Scientist: The target is bacterial adenylate kinase, with this sequence: MATCRVHILGASGSGTTTLGRTLALALAVPHHDSDDYFWEPTDPPYSRPRPAEERLRLMEALFVPRPAWVLSGSLCGWGDPLIPSLDLVVFLQTATRDRIERLRRREAVRYGAEATAPGGPNHERTAAFLEWAAGYDDGDLAGRSLRRHEAWLATLPCPVLRLDGGRPRAELAAAVMARLRPDRVTAPDPGARSPLPIDDGVPPA

The starting minibinder is: QFDEEMREALEEFLRFMLGDDFDIDEDLDLDELIDLLREKFSLDELIAFFENDNMFHSPDVDPRMFKLMQKFLKEMER

Predicted starting complex, target first:
């Protein structure tokens, strides 16, 4: 039986965790989030990062040797020992305007719209976060950047599937599944199953 | 040029990263804090931290400290 170990990477706000959950459900395999290993499970959360050695030890103990799983979230700077276990890396690329809009909405849900607005207690934190996220395309080496992700992807011995993160989640999941099992197309028929067009010659987008 | 502002940011960052159990001498100057940072963390470890978007959601982290540390780490990479 072939292994099915998929990693999903992208900029903040690109939809990697959402795709990871969707794909894992469709494949009937576990989903793991790299942030669950990066951070100790504190209350409040995100108060204590783990050393990289401990993250890797936990991932190895809990899921990496298993034959099938989906891992979302960045491994850059710490997760290279996992590279030999990866069968496919999915790189989601989502337009920066769309990423920032998604992130702004999530911050408003997390803290409340008034708290994140100018004058609110979380405004400066939210502004700093969005500025950091917006720097991805032109970023330097001190943060999450397209340049750093491309350099990391270039080191991979496994295939890299690049997808437009603006596409519907079900289409993204179907594209990943087709790449994993090209000779096993009895799983969800890719977007070619859309209703037959009325024969005007214009395919659906 | 805000050497004291940078010293405070670096001390705050080190206390966050090393945790409450690690005792940082309150009298360290900026150069001594830089030496401690380099002793405790590789560049890759620092990159991994500043790539993690949930650092902005930590209640213990001041956004101004992050901006100063990002600037500092960019200079450190050179």
């Amino acid at each position: 039986m072939a292994t099915c170990r998929v990693h999903i990477l992208g900029a903040s706000g690109s939809g990697t965790t959402t795709l990871g959950r969707t794909l894992a459900l469709a494949l009937a395999v576990p989903h793991h989030d790299s942030d669950d290993y990066f951070w100790e499970p504190t209350d409040p959360p995100y108060s204590r990062p783990r050393p990289a050695e401990e993250r890797l030890r936990l991932m190895e103990a809990l899921f990496v040797p298993r034959p099938a799983w989906v891992l979302s979230g960045s491994l850059c700077g710490w997760g290279d020992p996992l590279i030999p276990s990866l069968d496919l890396v999915v790189f989601l690329q989502t337009a920066t305007r769309d990423r920032i809009e998604r992130l702004r909405r999530r911050e408003a849900v997390r803290y409340g719209a008034e708290a994140t607005a100018p004058g609110g207690p979380n405004h400066e934190r939210t502004a700093a976060f969005l500025e950091w996220a917006a720097g991805y395309d032109d970023g330097d080496l001190a943060g999450r950047s397209l340049r750093r992700h491309e350099a990391w992807l270039a080191t991979l011995p496994c295939p890299v599937l690049r997808l437009d993160g603006g596409r519907p989640r079900a289409e993204l999941a179907a594209a990943v599944m087709a790449r994993l099992r090209p000779d096993r197309v009895t799983a969800p028929d890719p977007g070619a199953r859309s209703p037959l067009p009325i024969d005007d010659g214009v395919p659906p987008a | 040029q805000f050497d004291e502002e940078m010293r405070e940011a670096l001390e705050e960052f080190l206390r966050f990263m090393l945790g409450d159990d690690f005792d940082i001498d309150e009298d360290l100057d900026l150069d001594e804090l830089i030496d401690l940072l380099r002793e405790k963390f590789s560049l890759d470890e620092l990159i991994a931290f500043f790539e993690n978007d949930n650092m902005f959601h930590s209640p213990d982290v001041d956004p101004r400290m992050f901006k100063l540390m990002q600037k500092f780490l960019k200079e450190m990479e050179r």

Colleague: The structures and binding effects here, however plausible, are all computed rather than measured.

Scientist: Round one changes the binder with Glu45Arg and Glu51Asn, both in helix 3. Glu45 grazes the target's Gly77, while Glu51 hydrogen-bonds to its Ser74 and His149 and lies against Gly143 and Arg144. True or false: the pair strengthens binding.

Colleague: False; predicted binding gets weaker, so the starting design remains our template. Arg45 reaches the target's Ala52, but Asn51 keeps only Arg144. Losing an acid and its hydrogen bonds beside that arginine may hurt, though either change could be responsible.

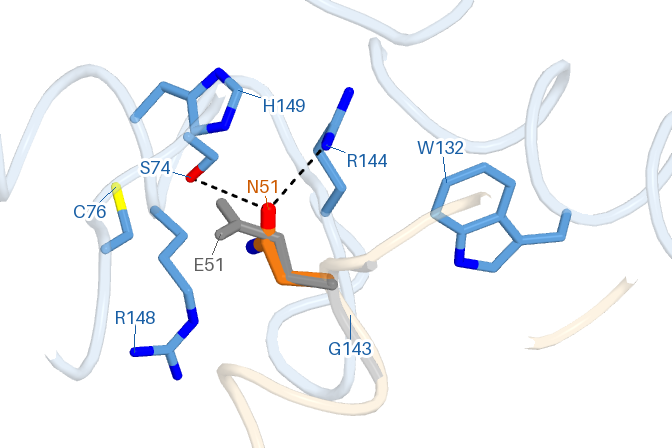
Glu51Asn near the target's Ser74, Arg144 and His149, with the old side chain gray, the new one orange and target residues blue. These views use one predicted model apiece and draw its polar contacts as dashes; the text counts only contacts that most of the models share.

Scientist: Next is Phe56Val in helix 4. Phe56 rests on the target's Ala128, Phe129 and Trp132, and its backbone bonds to Arg125. Does binding go down?

Colleague: Yes, it is predicted to go down. Valine keeps the backbone bond and Phe129 but loses Ala128 and Trp132. It is probably too small to cover this hydrophobic patch.

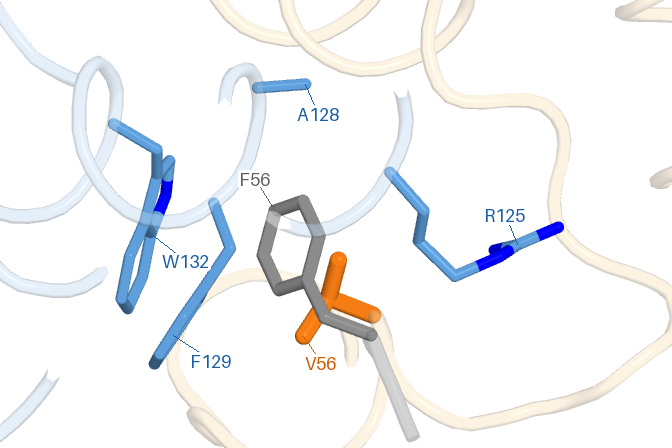
Phe56Val beside the target's Ala128, Phe129 and Trp132.

Scientist: Is Phe56Trp, on that same patch, an upgrade?

Colleague: No, more of a sidegrade in the predictions, so Phe56 stays. Tryptophan keeps the same partners, suggesting that either large aromatic covers the patch. Elsewhere, the binder's Lys67 loses its salt bridge to the target's Glu131.

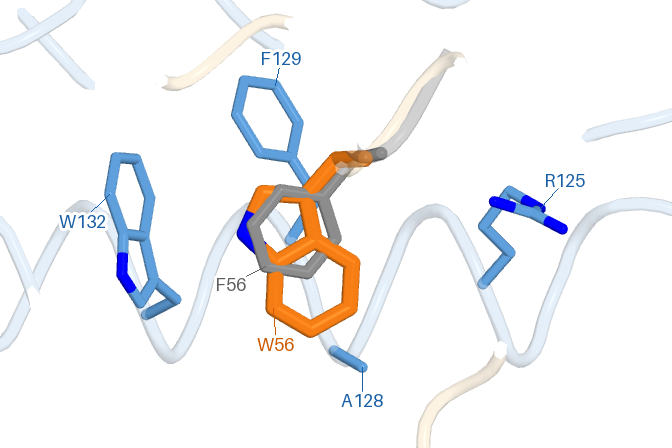
Phe56Trp beside the target's Arg125, Ala128, Phe129 and Trp132.

Scientist: Now Phe49Trp with Asp53Leu. In helix 3, Phe49 touches the target's Phe38 and Trp39. In helix 4, Asp53 hydrogen-bonds to its Ser12 and meets Phe129 and Trp132, close to the like-charged Asp35. True or false: these strengthen binding.

Colleague: False; modelled binding weakens. Trp49 retains only Phe38, and Leu53 only Phe129. Leucine removes the charge repulsion but cannot bond to Ser12, which may be a poor trade. The extra bulk at 49 could also contribute.

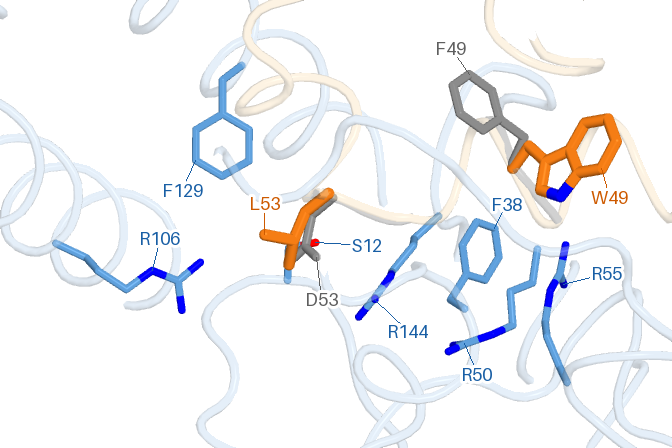
Asp53Leu and Phe49Trp with the target's Ser12, Phe38 and Phe129.

Scientist: Glu51Asp shortens the acid that bonds to the target's Ser74 and His149. Does binding drop?

Colleague: No, it is expected to stay level, and Glu51 remains. Aspartate keeps Ser74, loses His149 and Gly143, and forms a salt bridge with the target's Arg144. That charge pairing, unavailable to asparagine, may offset the shorter reach.

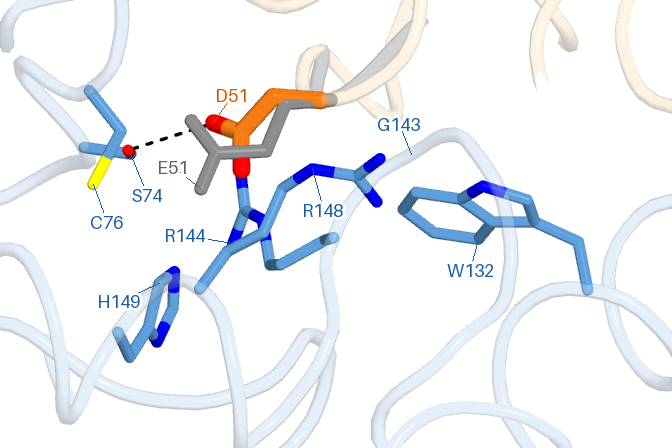
Glu51Asp among the target's Ser74, Gly143, Arg144 and His149.

Scientist: Ile47, in helix 3, leans on the target's Arg148. Is Ile47Phe an upgrade?

Colleague: No, a predicted sidegrade, and it isn't kept. The ring holds Arg148 and adds the target's Ala142, but that extra surface apparently contributes little.

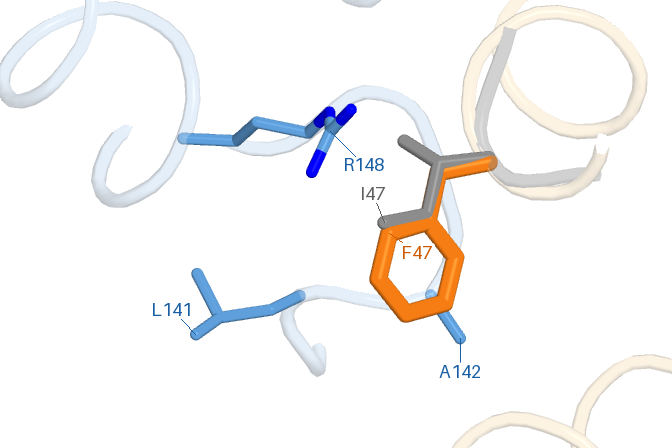
Ile47Phe near the target's Ala142 and Arg148.

Scientist: Take Met55Gln with Lys67Ile. Met55 in helix 4 sits against the target's Trp39, and Lys67 in helix 5 pairs with its Glu131. True or false: binding strengthens.

Colleague: False; computed binding is essentially unchanged, as is the template. Gln55 only brushes Trp39 and Trp132, while Ile67 swaps the salt bridge for contact with Ala128. Either the original contacts matter little or the effects cancel.

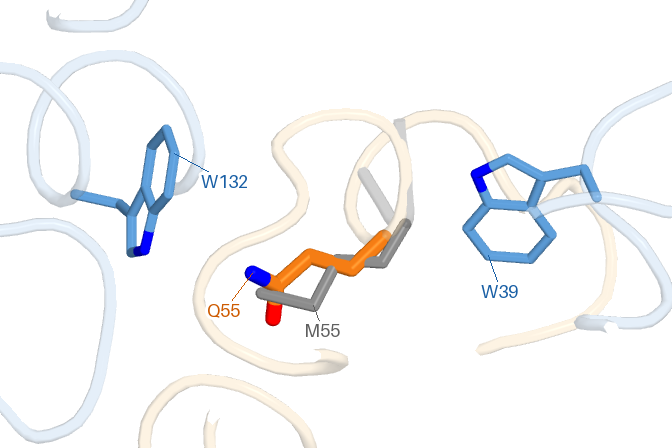
Met55Gln beside the target's Trp39 and Trp132.

Scientist: Glu77Lys reverses a charge in helix 5, where Glu77 touches the target's Leu141. Does binding fall?

Colleague: No, the prediction stays level, and we keep Glu77. Lysine finds no lasting partner on the target, so the Leu141 contact seems dispensable.

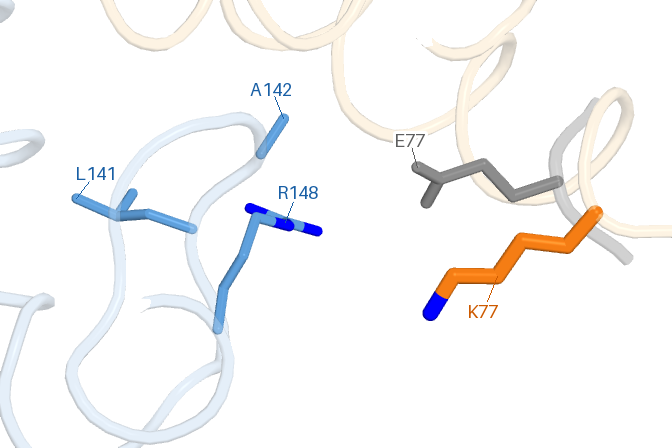
Glu77Lys near the target's Leu141 and Arg148.

Scientist: Ala48 in helix 3 nestles against the target's Gly77 and Trp78, and Pro63 in helix 5 against its Arg125. Is Ala48Tyr with Pro63Asp an upgrade?

Colleague: No, a predicted downgrade. Tyr48 keeps Gly77 and reaches Cys76 and Arg148 but loses Trp78. Asp63 leaves Arg125 and just skims Ala128. Tyrosine may be too big for alanine's niche, or proline's packing may be missed; the pair doesn't tell us which.

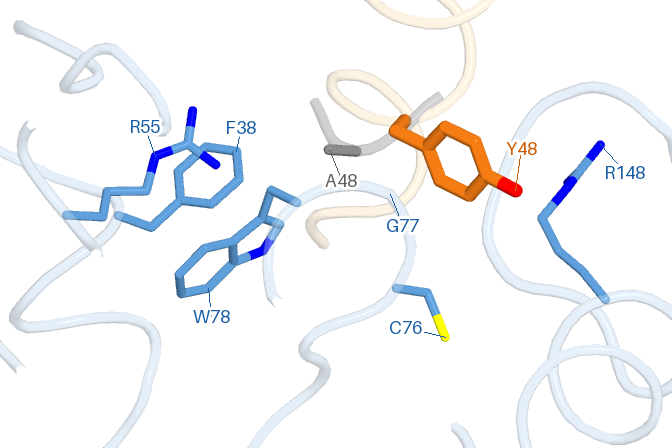
Ala48Tyr among the target's Cys76, Gly77, Trp78 and Arg148.

Scientist: Next come Phe16Ser and Pro59Leu. Phe16 in helix 1 covers the target's Trp39, Ser47 and Pro49, and Pro59, in a loop, meets its Pro44. True or false: these strengthen binding.

Colleague: False; expected binding is weaker. Ser16 makes no stable contact, and Leu59 leaves Pro44 and hardly reaches Arg125. The binder's neighbouring Ser58 also loses its backbone bond to Arg125. Lost hydrophobic cover and a loosened loop are both plausible causes.

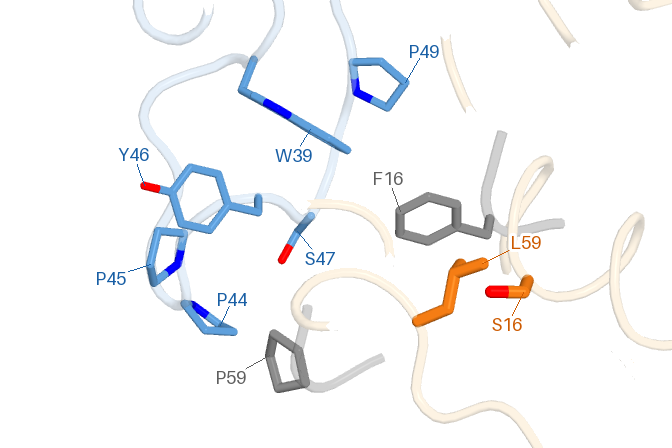
Phe16Ser and Pro59Leu near the target's Trp39, Pro44, Ser47 and Pro49.

Scientist: Phe49Met replaces the ring that touches the target's Phe38 and Trp39. Does binding go down?

Colleague: No, it is predicted to go up instead, and Met49 enters the template. It keeps Phe38 and trades Trp39 for the target's Pro49. A flexible hydrophobic chain may settle here more easily than a rigid ring, which would also fit the earlier tryptophan result.

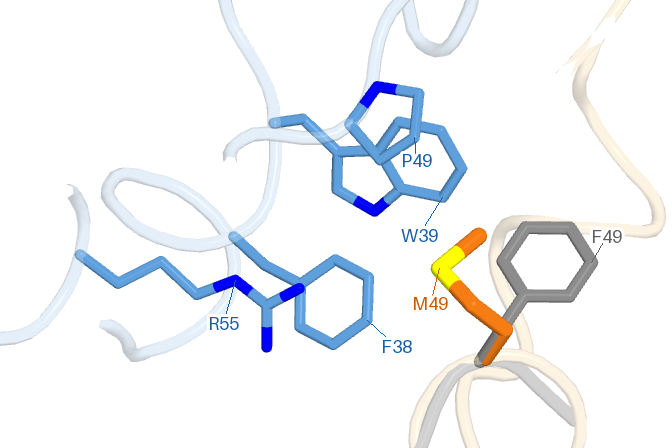
Phe49Met among the target's Phe38, Trp39 and Pro49.

Scientist: On that template, Asn52 links helices 3 and 4, hydrogen-bonding to the target's Asp35 and Trp39 and resting on Phe38 and Trp39. Is Asn52Ser an upgrade?

Colleague: No, a downgrade in the predictions. Serine keeps all those partners, so its own contacts don't explain the result. There are shifts elsewhere, including the binder's Glu51 leaving the target's Gly143, but no clear cause.

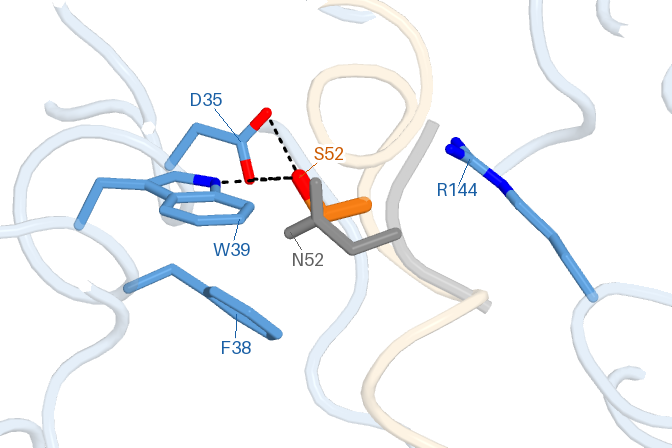
Asn52Ser beside the target's Asp35, Phe38 and Trp39.

Scientist: Ser58, in the loop after helix 4, lies on the target's Tyr46 and bonds to its backbone, while its own backbone bonds to Arg125. True or false: Ser58Pro strengthens binding.

Colleague: False; predicted binding weakens. Pro58 makes only glancing contact with either residue, and the binder's Val61 loses its backbone bond to Arg125 too. Proline lacks serine's hydroxyl and restricts the backbone, so it probably disrupts the loop's hydrogen bonding.

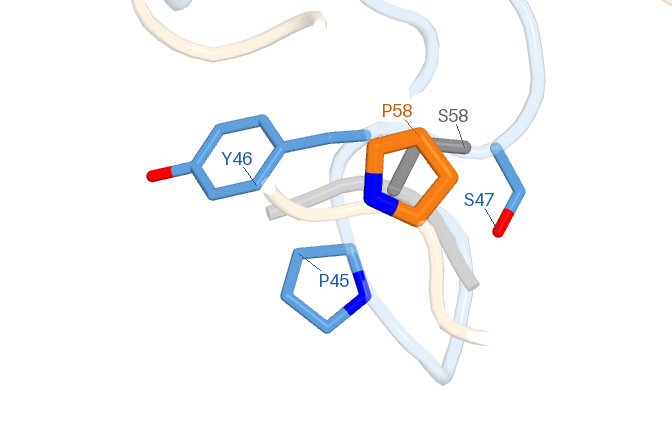
Ser58Pro next to the target's Pro45, Tyr46 and Ser47.

Scientist: Now Phe16Leu with Gln70Leu. In this template Phe16 contacts the target's Trp39 and Pro49, while Gln70 in helix 5 grazes its Trp132 and Ala142. Does binding decline?

Colleague: Yes, modelled binding declines. Leu16 loses Trp39 and only brushes Ser47 and Pro49, while Leu70 remains barely in contact. Together with the serine result, this suggests position 16 needs a larger side chain, though neither round changes it alone.

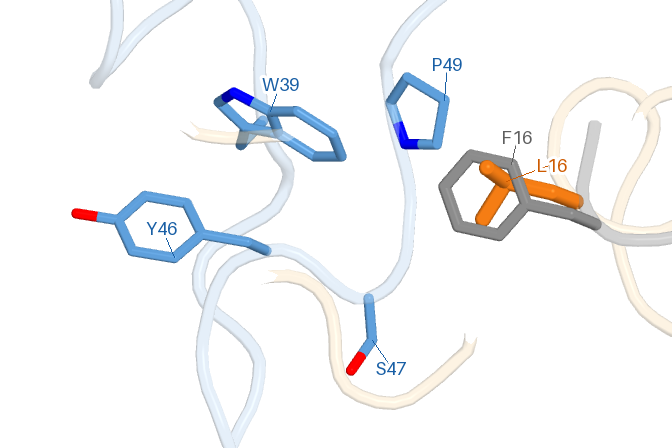
Phe16Leu near the target's Trp39, Ser47 and Pro49.

Scientist: Asp53 bonds to the target's Ser12, and Ser58 to its Tyr46 and Arg125. Is Asp53Thr with Ser58Tyr an upgrade?

Colleague: No, a large predicted downgrade. The variant has no reliable bound arrangement, so its contacts can't be read. Disturbing both polar anchors at once may be the reason, but their effects can't be separated.

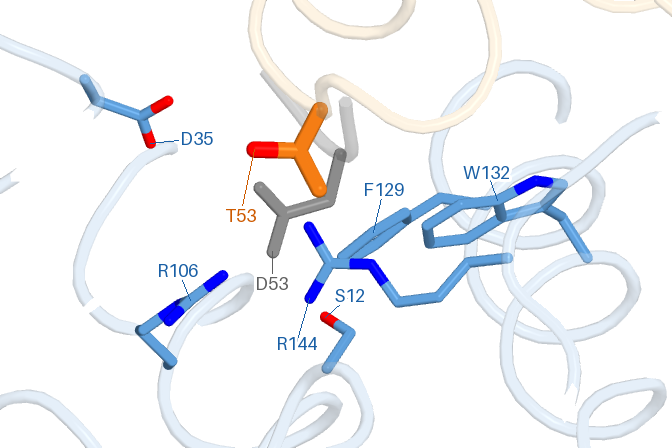
Asp53Thr, with the variant laid onto the earlier design's pose, near the target's Ser12, Asp35 and Arg106.

Scientist: Consider Glu51Asp with Phe66His. Glu51 bonds to the target's Ser74 and His149 and, in this template, forms a salt bridge with Arg144. Phe66 in helix 5 rests on its Trp132. True or false: the pair strengthens binding.

Colleague: True, predicted binding improves, and both changes join the template. Asp51 loses His149 but keeps Ser74, Gly143 and the Arg144 salt bridge, while His66 scarcely touches Trp132. Those contacts don't explain the gain. Glu51Asp alone is neutral on the starting design, but Met49 is now present as well, so we can't simply credit histidine.

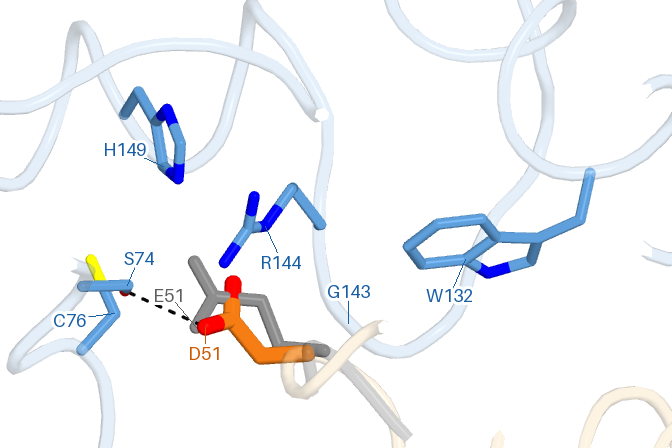
Glu51Asp beside the target's Ser74, Gly143, Arg144 and His149.

Scientist: Which design comes out best overall?

Colleague: The one carrying Phe49Met, Glu51Asp and Phe66His. It is predicted to bind better than the start, with a confidently modelled interface: QFDEEMREALEEFLRFMLGDDFDIDEDLDLDELIDLLREKFSLDELIAMFDNDNMFHSPDVDPRMHKLMQKFLKEMER

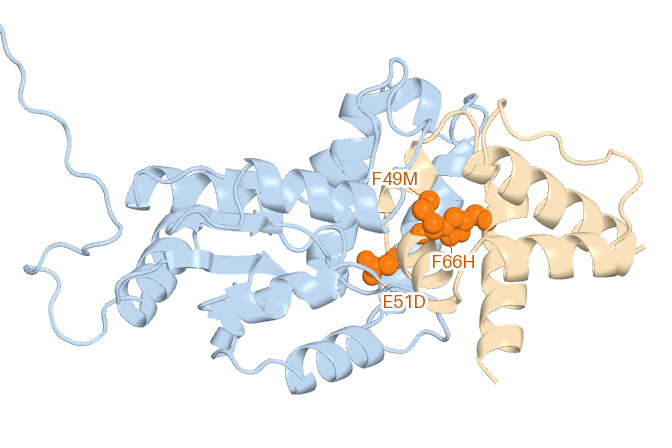
The whole final complex, with the target pale blue, the binder pale orange and side chains that differ from the start as orange spheres.

Scientist: So what does this target want from a binder?

Colleague: The predictions favor an interface centred on binder positions 48 to 58. They prefer a flexible methionine at 49, against the target's Phe38 and Pro49, and a large aromatic at 56, over its Ala128, Phe129 and Trp132. Between these sit polar residues: an acid at 51 for the target's Ser74 and Arg144, asparagine at 52 for Asp35 and Trp39, and probably aspartate at 53 for Ser12 and, in the final model, Arg106. Serine at 58 appears to secure the loop to the target's Tyr46 and Arg125. The binder's Asn54 and His57 also make hydrogen bonds, but are never varied.

Paired changes give more tentative support to the binder's Phe16, a small residue at 48, prolines at 59 and 63, and His66 alongside Asp51. Positions 47, 55, 67 and 77 look tolerant. The predictions argue against shrinking 52 or 56, putting proline at 58 and, above all, replacing Asp53 and Ser58 together.